Biochemist: The target is a barstar (barnase inhibitor) domain-containing protein from Ectothiorhodospira.

Target sequence: MLPEAIVEAVLHGTKPIIEAPLEGELEALMETLQARGLRVVRVDRAPVFDKDTLLHALYQSCGLPAWFGFNWDALADTLGDDEIHEAKSVVLVFGHFSLLRQRSPDTCDTFLDILADATDLPHGWVRQALLLN

Starting nanobody, numbered sequentially along the chain: QLQLVESGGGLVQAGGSLRLSCTASGFTYAMGWFRQGPGKEREFVASIYGSGRVTWYADSVKGRFTISRDNAKNTLYLQMNSLKSEDTAVYYCATTEGDTPFGHKIERYAYWGKGTRVTVSS

Backbone model:
């Protein structure tokens, strides 16, 4: 998927979760989105391949509170909490999402279900998730 | 073995109010209320995540029902106001298996109470 198509989908899309191969440089895409005034958070700066690495990467990259419990319930709670980030203000970015999908497919499915629910919450702060490869 | 016990059901006139309680025998993450009316399938009413901060409501009850929890007492509540005859049902307390909160998705709830009957007379 070309970077220009991803930028259009983020700016005008009704699709909160976009999973696609990136035909370009990830940092250039992120800079383009940031230049459009979006809060862009790269989650998988270190490898994400299971539940523990996923939850810790989200904790660090999204600046979750010190009381974060590193479980699915805690993740779903924090994604819906506009005291952490303003509602619909954050674009989450994975650059190597296939690592999680291949290494931990059940974890990946659970995460996608939680993300889909979080984007439906009125106070949820995830605007969109870009699950790139 | 986790047990969920509902209470507070009864007969109430349309426009009235009722509060349901559900006591869990142990620790729970997400919890929810579901209901089954006469001749109908069990349907989602409301759910709440482990912290009590995130809630979900069925469209049919938004603005009339309030879900809450007291984690110190392992108790879930449903405050039902402006009751309608359509709210007549057996109300069930439920929780998910493990830490995965699937708020409105009935198929993800693994533990269920026996239910409490609510009858709304017109």
């Amino acid at each position: 998927m070309l970077p220009e198509a991803i930028v259009e989908a983020v700016l005008h899309g009704t699709k909160p979760i976009i999973e696609a191969p990136l035909e370009g440089e990830l940092e250039a895409l992120m800079e383009t989105l940031q230049a459009r005034g979006l809060r862009v958070v790269r989650v998988d700066r270190a490898p994400v391949f299971d539940k523990d690495t996923l939850l810790h990467a989200l904790y660090q990259s999204c600046g979750l509170p010190a009381w974060f419990g590193f479980n699915w319930d805690a993740l779903a709670d924090t994604l819906g909490d506009d005291e952490i980030h303003e509602a619909k203000s954050v674009v989450l970015v994975f650059g190597h999402f296939s690592l999680l999908r291949q290494r931990s497919p059940d974890t990946c499915d659970t995460f996608l279900d939680i993300l889909a629910d979080a984007t439906d919450l009125p106070h949820g702060w995830v605007r969109q998730a870009l699950l790139l490869n | 073995q986790l047990q969920l016990v509902e209470s507070g059901g009864g007969l109430v006139q349309a426009g009235g109010s009722l509060r349901l309680s559900c006591t869990a025998s142990g620790f729970t993450y997400a919890m929810g209320w579901f209901r089954q009316g006469p001749g109908k399938e069990r349907e989602f009413v409301a759910s709440i995540y482990g912290s009590g901060r995130v809630t979900w409501y069925a469209d049919s009850v938004k603005g009339r029902f309030t879900i809450s929890r007291d984690n110190a007492k392992n108790t879930l509540y449903l405050q039902m106001n402006s009751l309608k005859s359509e709210d007549t049902a057996v109300y069930y307390c439920a929780t998910t298996e493990g830490d995965t909160p699937f708020g409105h998705k009935i198929e993800r709830y693994a533990y269920w109470g026996k239910g409490t009957r609510v009858t709304v007379s017109s």

Structural biologist: Nothing here comes from an assay; the structures and all effects on binding are computed predictions.

Biochemist: The binder's Ser51 makes two hydrogen bonds to target Asp77, one through its backbone. Is S51H bad news for binding?

Structural biologist: No, it's very good news: predicted binding improves greatly, and this mutant becomes the incumbent, the design that further swaps build on. His51 keeps the backbone bond and rests against target Trp67, while binder Gly52 and Arg53 gain backbone hydrogen bonds to Asp77. The ring probably helps settle the whole loop around that aspartate.

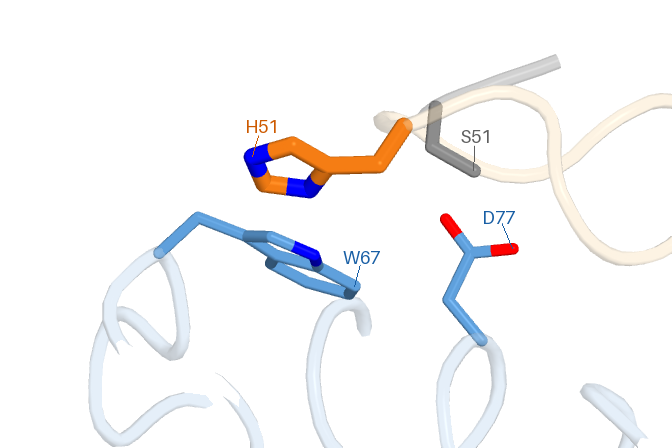
S51H beside target Trp67 and Asp77, with the old side chain gray, the new one orange and target residues blue. In every panel, a dashed line is a polar contact in that particular model; the text goes by what most predictions agree on, which may be fewer bonds.

Biochemist: Binder Arg53 touches target Asp77 and forms salt bridges with Asp81 and Glu83. Is R53N predicted to strengthen or weaken binding?

Structural biologist: To weaken it. Asn53 retains the backbone bond to Asp77 and hydrogen-bonds to Asp81, but both salt bridges go. A short, neutral amide seems a poor substitute for a positive charge that reaches two acids.

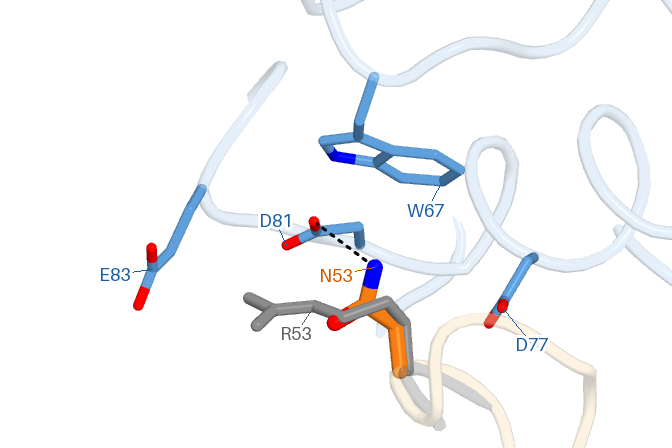
R53N with target Trp67, Asp77, Asp81 and Glu83.

Biochemist: Binder Tyr49 lies against Ala76 and Asp77 on a target helix. Is Y49W better, worse or the same as the incumbent?

Structural biologist: Far worse, by prediction. The mutant cannot be placed reliably on the target, so there are no new contacts to read. The larger indole may not fit where the tyrosine ring does.

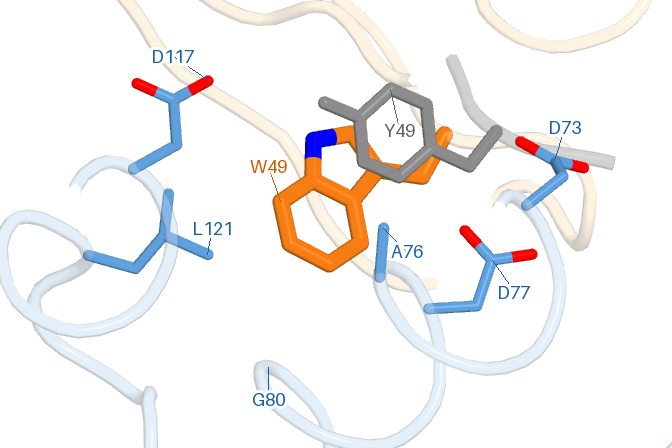
Y49W with target Asp73, Ala76, Asp77, Gly80, Asp117 and Leu121.

Biochemist: Binder His51 touches target Trp67 and bonds through its backbone to Asp77. Does H51N improve binding?

Structural biologist: No, it makes predicted binding worse. Asn51 keeps both interactions, so the contacts alone don't explain the drop. Perhaps an imidazole ring lies against tryptophan more favorably than a small amide does.

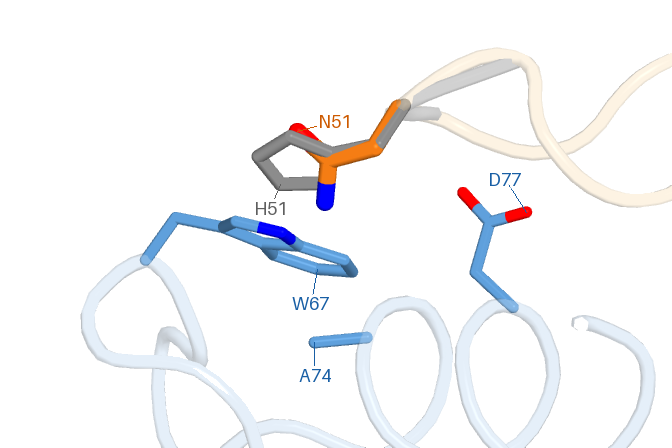
H51N with target Trp67, Ala74 and Asp77.

Biochemist: The backbone of binder Gly52 hydrogen-bonds to target Asp77. My claim is that G52P and the incumbent bind about equally. True or false?

Structural biologist: False; the mutant is expected to bind far worse, and no trustworthy complex emerges. Proline has no backbone amide hydrogen to donate and cannot adopt many conformations open to glycine. Either limitation could disrupt the loop around Asp77.

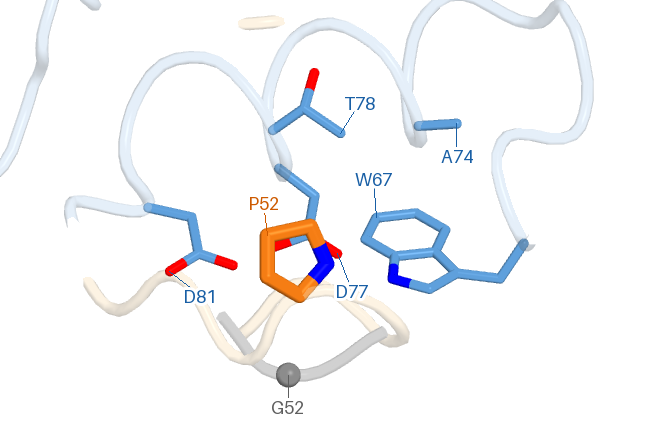
G52P laid onto the incumbent's pose, with target Trp67, Ala74, Asp77, Thr78 and Asp81.

Biochemist: Binder Val54 nestles against target Asp77, Gly80 and Leu121, with a backbone bond to Asp77 as well. Is V54G bad news?

Structural biologist: Yes, the predicted loss is large. Gly54 keeps the backbone bond but none of the packing, and binder Phe102 loses touch with target Ile114. Removing the valine probably leaves a hollow at the interface and loosens the loop.

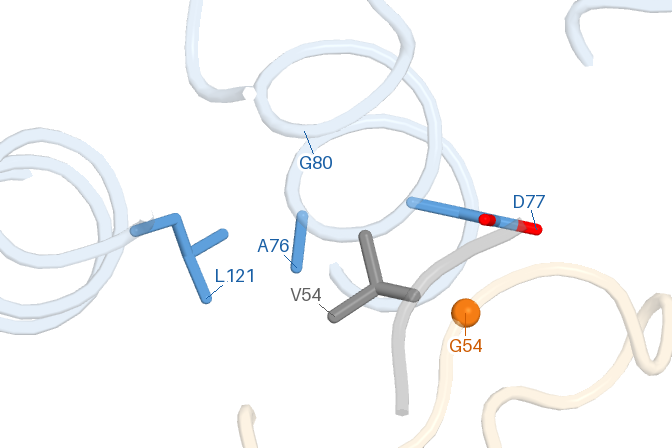
V54G with target Ala76, Asp77, Gly80 and Leu121.

Biochemist: Binder Pro101 sits against target Trp72, Ala76 and Ile114. Should P101L strengthen or weaken binding?

Structural biologist: It is predicted to weaken it. Leu101 touches only Ile114, and nearby binder Asp99 loses its backbone-to-backbone bond with target Asp73. Leucine is amply hydrophobic for this patch, so proline's compact shape and rigidity are likely what count.

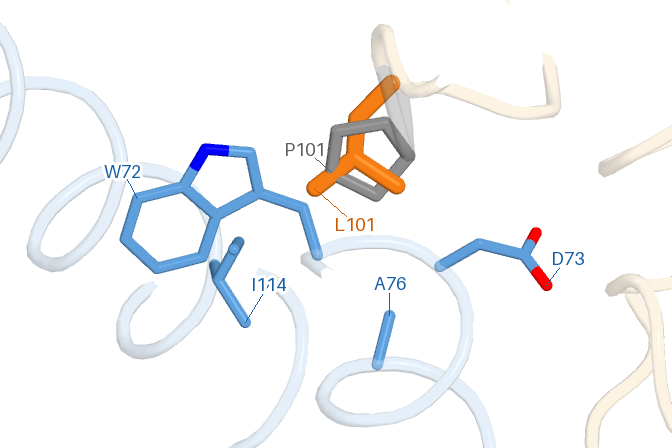
P101L with target Trp72, Asp73, Ala76 and Ile114.

Biochemist: Binder Phe102 leans on Thr110, Asp113 and Ile114 in a target helix. How does F102V compare with the incumbent: better, worse or the same?

Structural biologist: About the same in the predictions, so the incumbent keeps its phenylalanine. Val102 has no consistent contact with the target, which suggests that the ring contributes little despite the residues it touches.

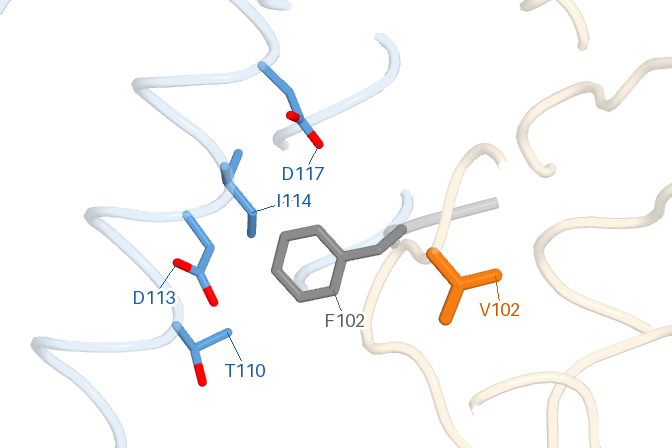
F102V with target Thr110, Asp113, Ile114 and Asp117.

Biochemist: Y49R replaces the binder tyrosine that lies on target Ala76 and Asp77. Does that improve binding?

Structural biologist: No, computed binding is far worse, with no dependable placement on the target. Arginine might look attractive among so many acids, but this spot appears to need the fit of the tyrosine ring, which a flexible, charged chain cannot copy.

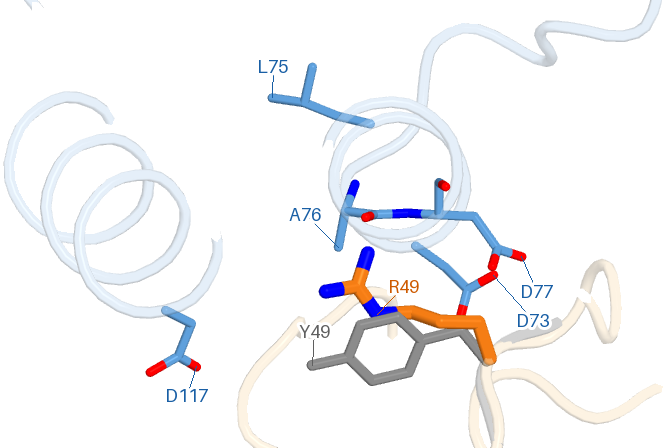
Y49R laid onto the incumbent's pose, with target Asp73, Leu75, Ala76, Asp77 and Asp117.

Biochemist: Binder Tyr29 rests on target Asp73. True or false: Y29N binds about as well as the incumbent?

Structural biologist: False; it is predicted to bind worse. Asn29 still touches Asp73, binder Tyr49 now does too, and binder Asp99 bonds to the Asp73 backbone through its side chain instead of its backbone. These shifts offer no clear explanation, though the broad ring may simply cover the surface better.

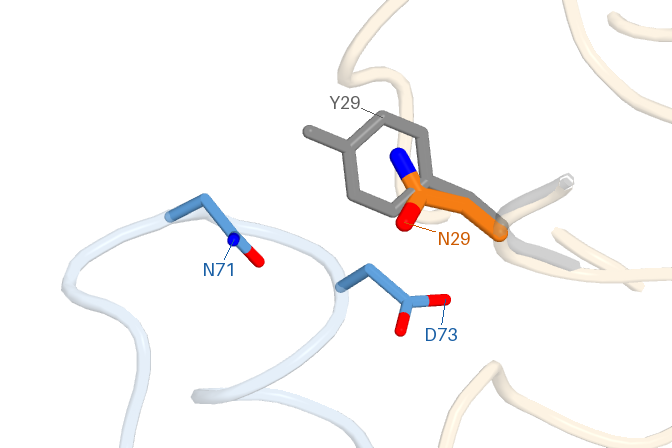
Y29N with target Asn71 and Asp73.

Biochemist: Binder Asp99 forms a salt bridge with target Lys51, touches Asn71 and Trp72, and hydrogen-bonds to the backbone of Trp72 and Asp73. Is D99V bad news?

Structural biologist: Yes, very bad news for predicted binding, and the binder's position becomes uncertain. Valine's side chain can neither pair with lysine nor accept a hydrogen bond, so the swap probably removes a polar anchor.

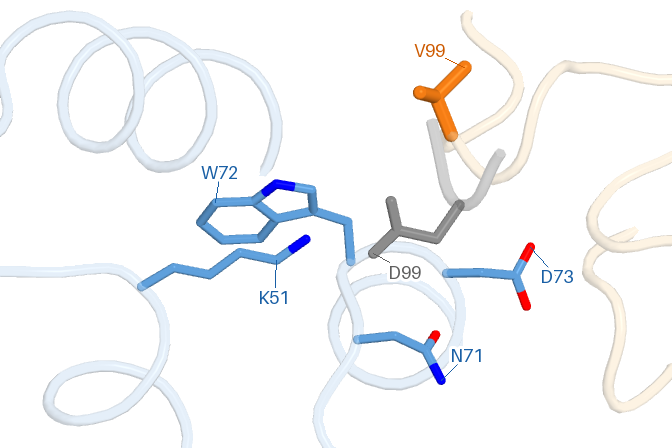
D99V laid onto the incumbent's pose, with target Lys51, Asn71, Trp72 and Asp73.

Biochemist: D99F puts an aromatic ring in place of that same aspartate, next to target Lys51 and Trp72. Is binding expected to strengthen or weaken?

Structural biologist: To weaken sharply, again without a credible bound arrangement. With small and large hydrophobic replacements both faring so poorly, the site seems to depend on the carboxylate's charge and hydrogen bonding.

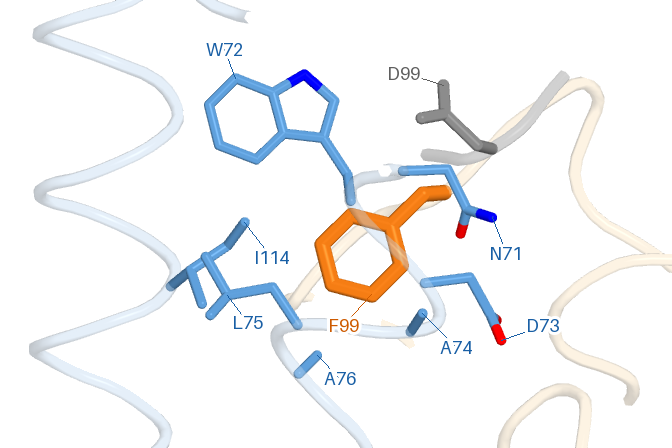
D99F laid onto the incumbent's pose, with target Asn71 through Ala76 and Ile114.

Biochemist: Binder Gly50 makes backbone hydrogen bonds to target Asp73 and Asp77. Is G50T better, worse or the same?

Structural biologist: Better, by prediction, and it joins S51H in the new incumbent. Thr50 gives up the bond to Asp77 but holds Asp73 through both backbone and hydroxyl. Among other shifts, binder Tyr49 gains contact with target Asp73, and binder Arg53 with target Trp67. The hydroxyl bond is a plausible cause, perhaps helped by a stiffer backbone.

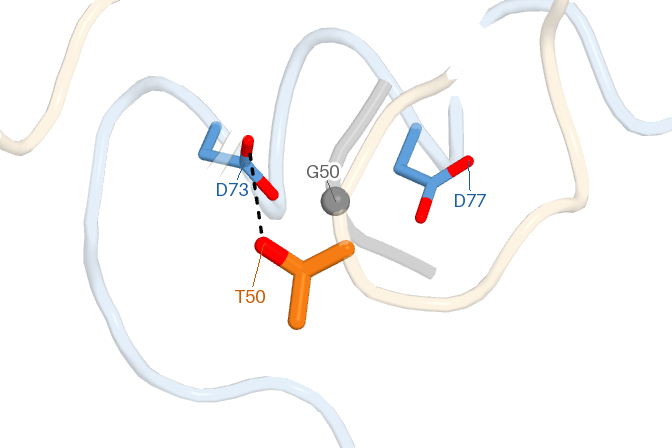
G50T with target Asp73 and Asp77.

Biochemist: V54R puts a positive charge where the binder's valine meets target Asp77, Gly80 and Leu121. Does it improve binding?

Structural biologist: No, modelled binding is far worse, and the complex is too uncertain to describe. Arginine is probably too long and polar for this space. Taken with the glycine mutant, that points to a need for a compact hydrophobic side chain.

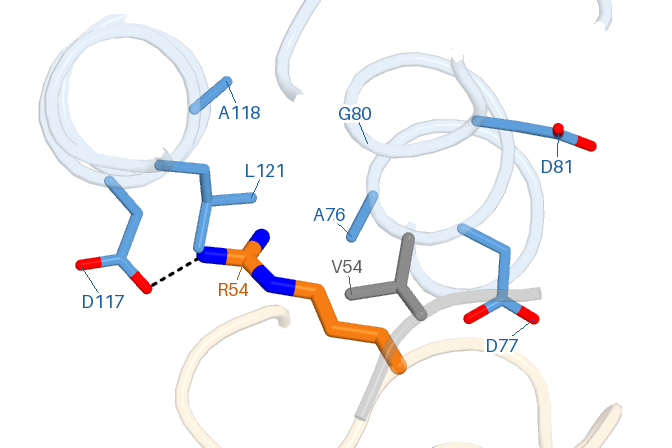
V54R laid onto the incumbent's pose, with target Ala76, Asp77, Gly80, Asp81, Asp117, Ala118 and Leu121.

Biochemist: Binder His51 still touches target Trp67 and bonds to Asp77. I claim that, with Thr50 in place, reverting by H51S leaves binding about equal. True or false?

Structural biologist: False; predicted binding is far worse. Ser51 bonds to Asp77 through backbone and side chain but leaves Trp67. Target Asp73 also loses its backbone bonds from binder Ala30 and Thr50, and its contact with binder Tyr49. Histidine thus appears to help position its neighbors, a role Thr50 does not take over.

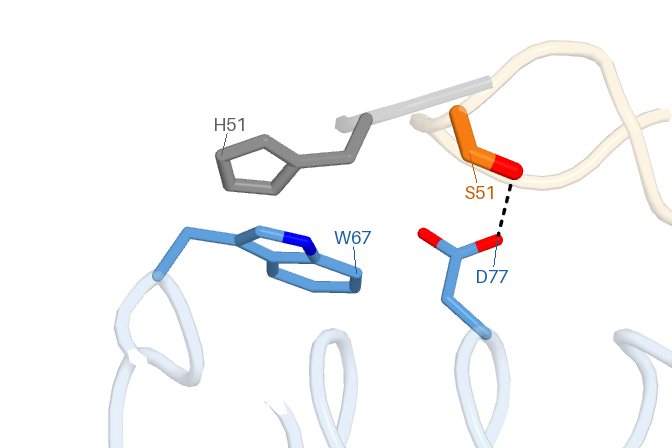
H51S with target Trp67 and Asp77.

Biochemist: Binder Tyr49 now lies across target Asp73, Ala76 and Asp77. Is Y49H bad news?

Structural biologist: Yes, predicted binding falls steeply, and no reliable binding mode appears. The smaller, more polar ring may not span this stretch of helix. Since tryptophan and arginine also fare badly, tyrosine's particular size and shape seem to matter.

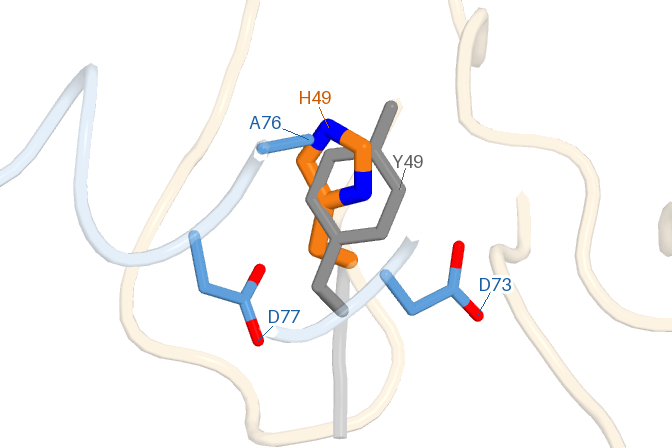
Y49H with target Asp73, Ala76 and Asp77.

Biochemist: Which design comes out best overall?

Structural biologist: The G50T/S51H mutant, which is predicted to bind far better than the starting nanobody and has a confidently modelled interface.

Its sequence: QLQLVESGGGLVQAGGSLRLSCTASGFTYAMGWFRQGPGKEREFVASIYTHGRVTWYADSVKGRFTISRDNAKNTLYLQMNSLKSEDTAVYYCATTEGDTPFGHKIERYAYWGKGTRVTVSS

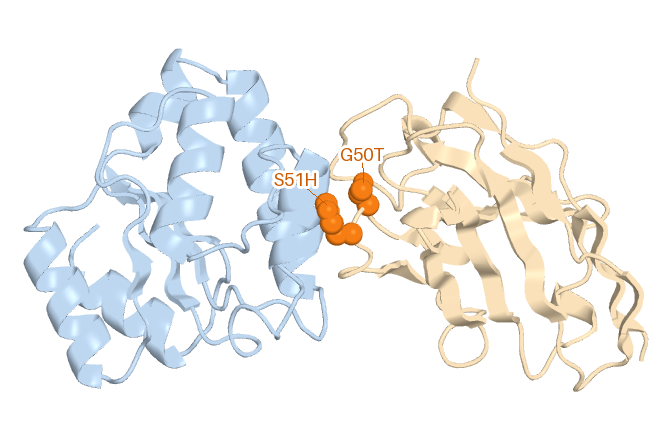
The whole final complex, with the target pale blue, the binder pale orange and the G50T/S51H side chains as orange spheres.

Biochemist: So what does this target want from a binder?

Structural biologist: The predictions favor a binder that surrounds the target's helical Asp73 and Asp77 with hydrogen bonds, largely from the backbone of binder residues 50 to 54. Within that stretch, they favor threonine at 50 for its hydroxyl, histidine at 51 against target Trp67, glycine at 52, arginine at 53 to pair with target Asp81 and Glu83, and a compact valine at 54 against target Gly80 and Leu121.

Elsewhere on the binder, they strongly favor tyrosine at 49 and aspartate at 99, which meets target Lys51 and the backbone of Trp72 and Asp73. Binder Pro101 and Tyr29 are also preferred to the replacements tried, whereas position 102 tolerates valine. Binder Trp56 touches target Asp117 and Leu121, but no swap tests its importance.

The predictions argue against proline at 52, hydrophobic replacements at 99, serine or asparagine at 51, and resizing the side chains at 49 and 54. Nor does this acidic surface welcome positive charge everywhere: arginine is favored at 53, where it reaches two carboxylates, and strongly disfavored at 49 and 54, where close fit appears to matter more.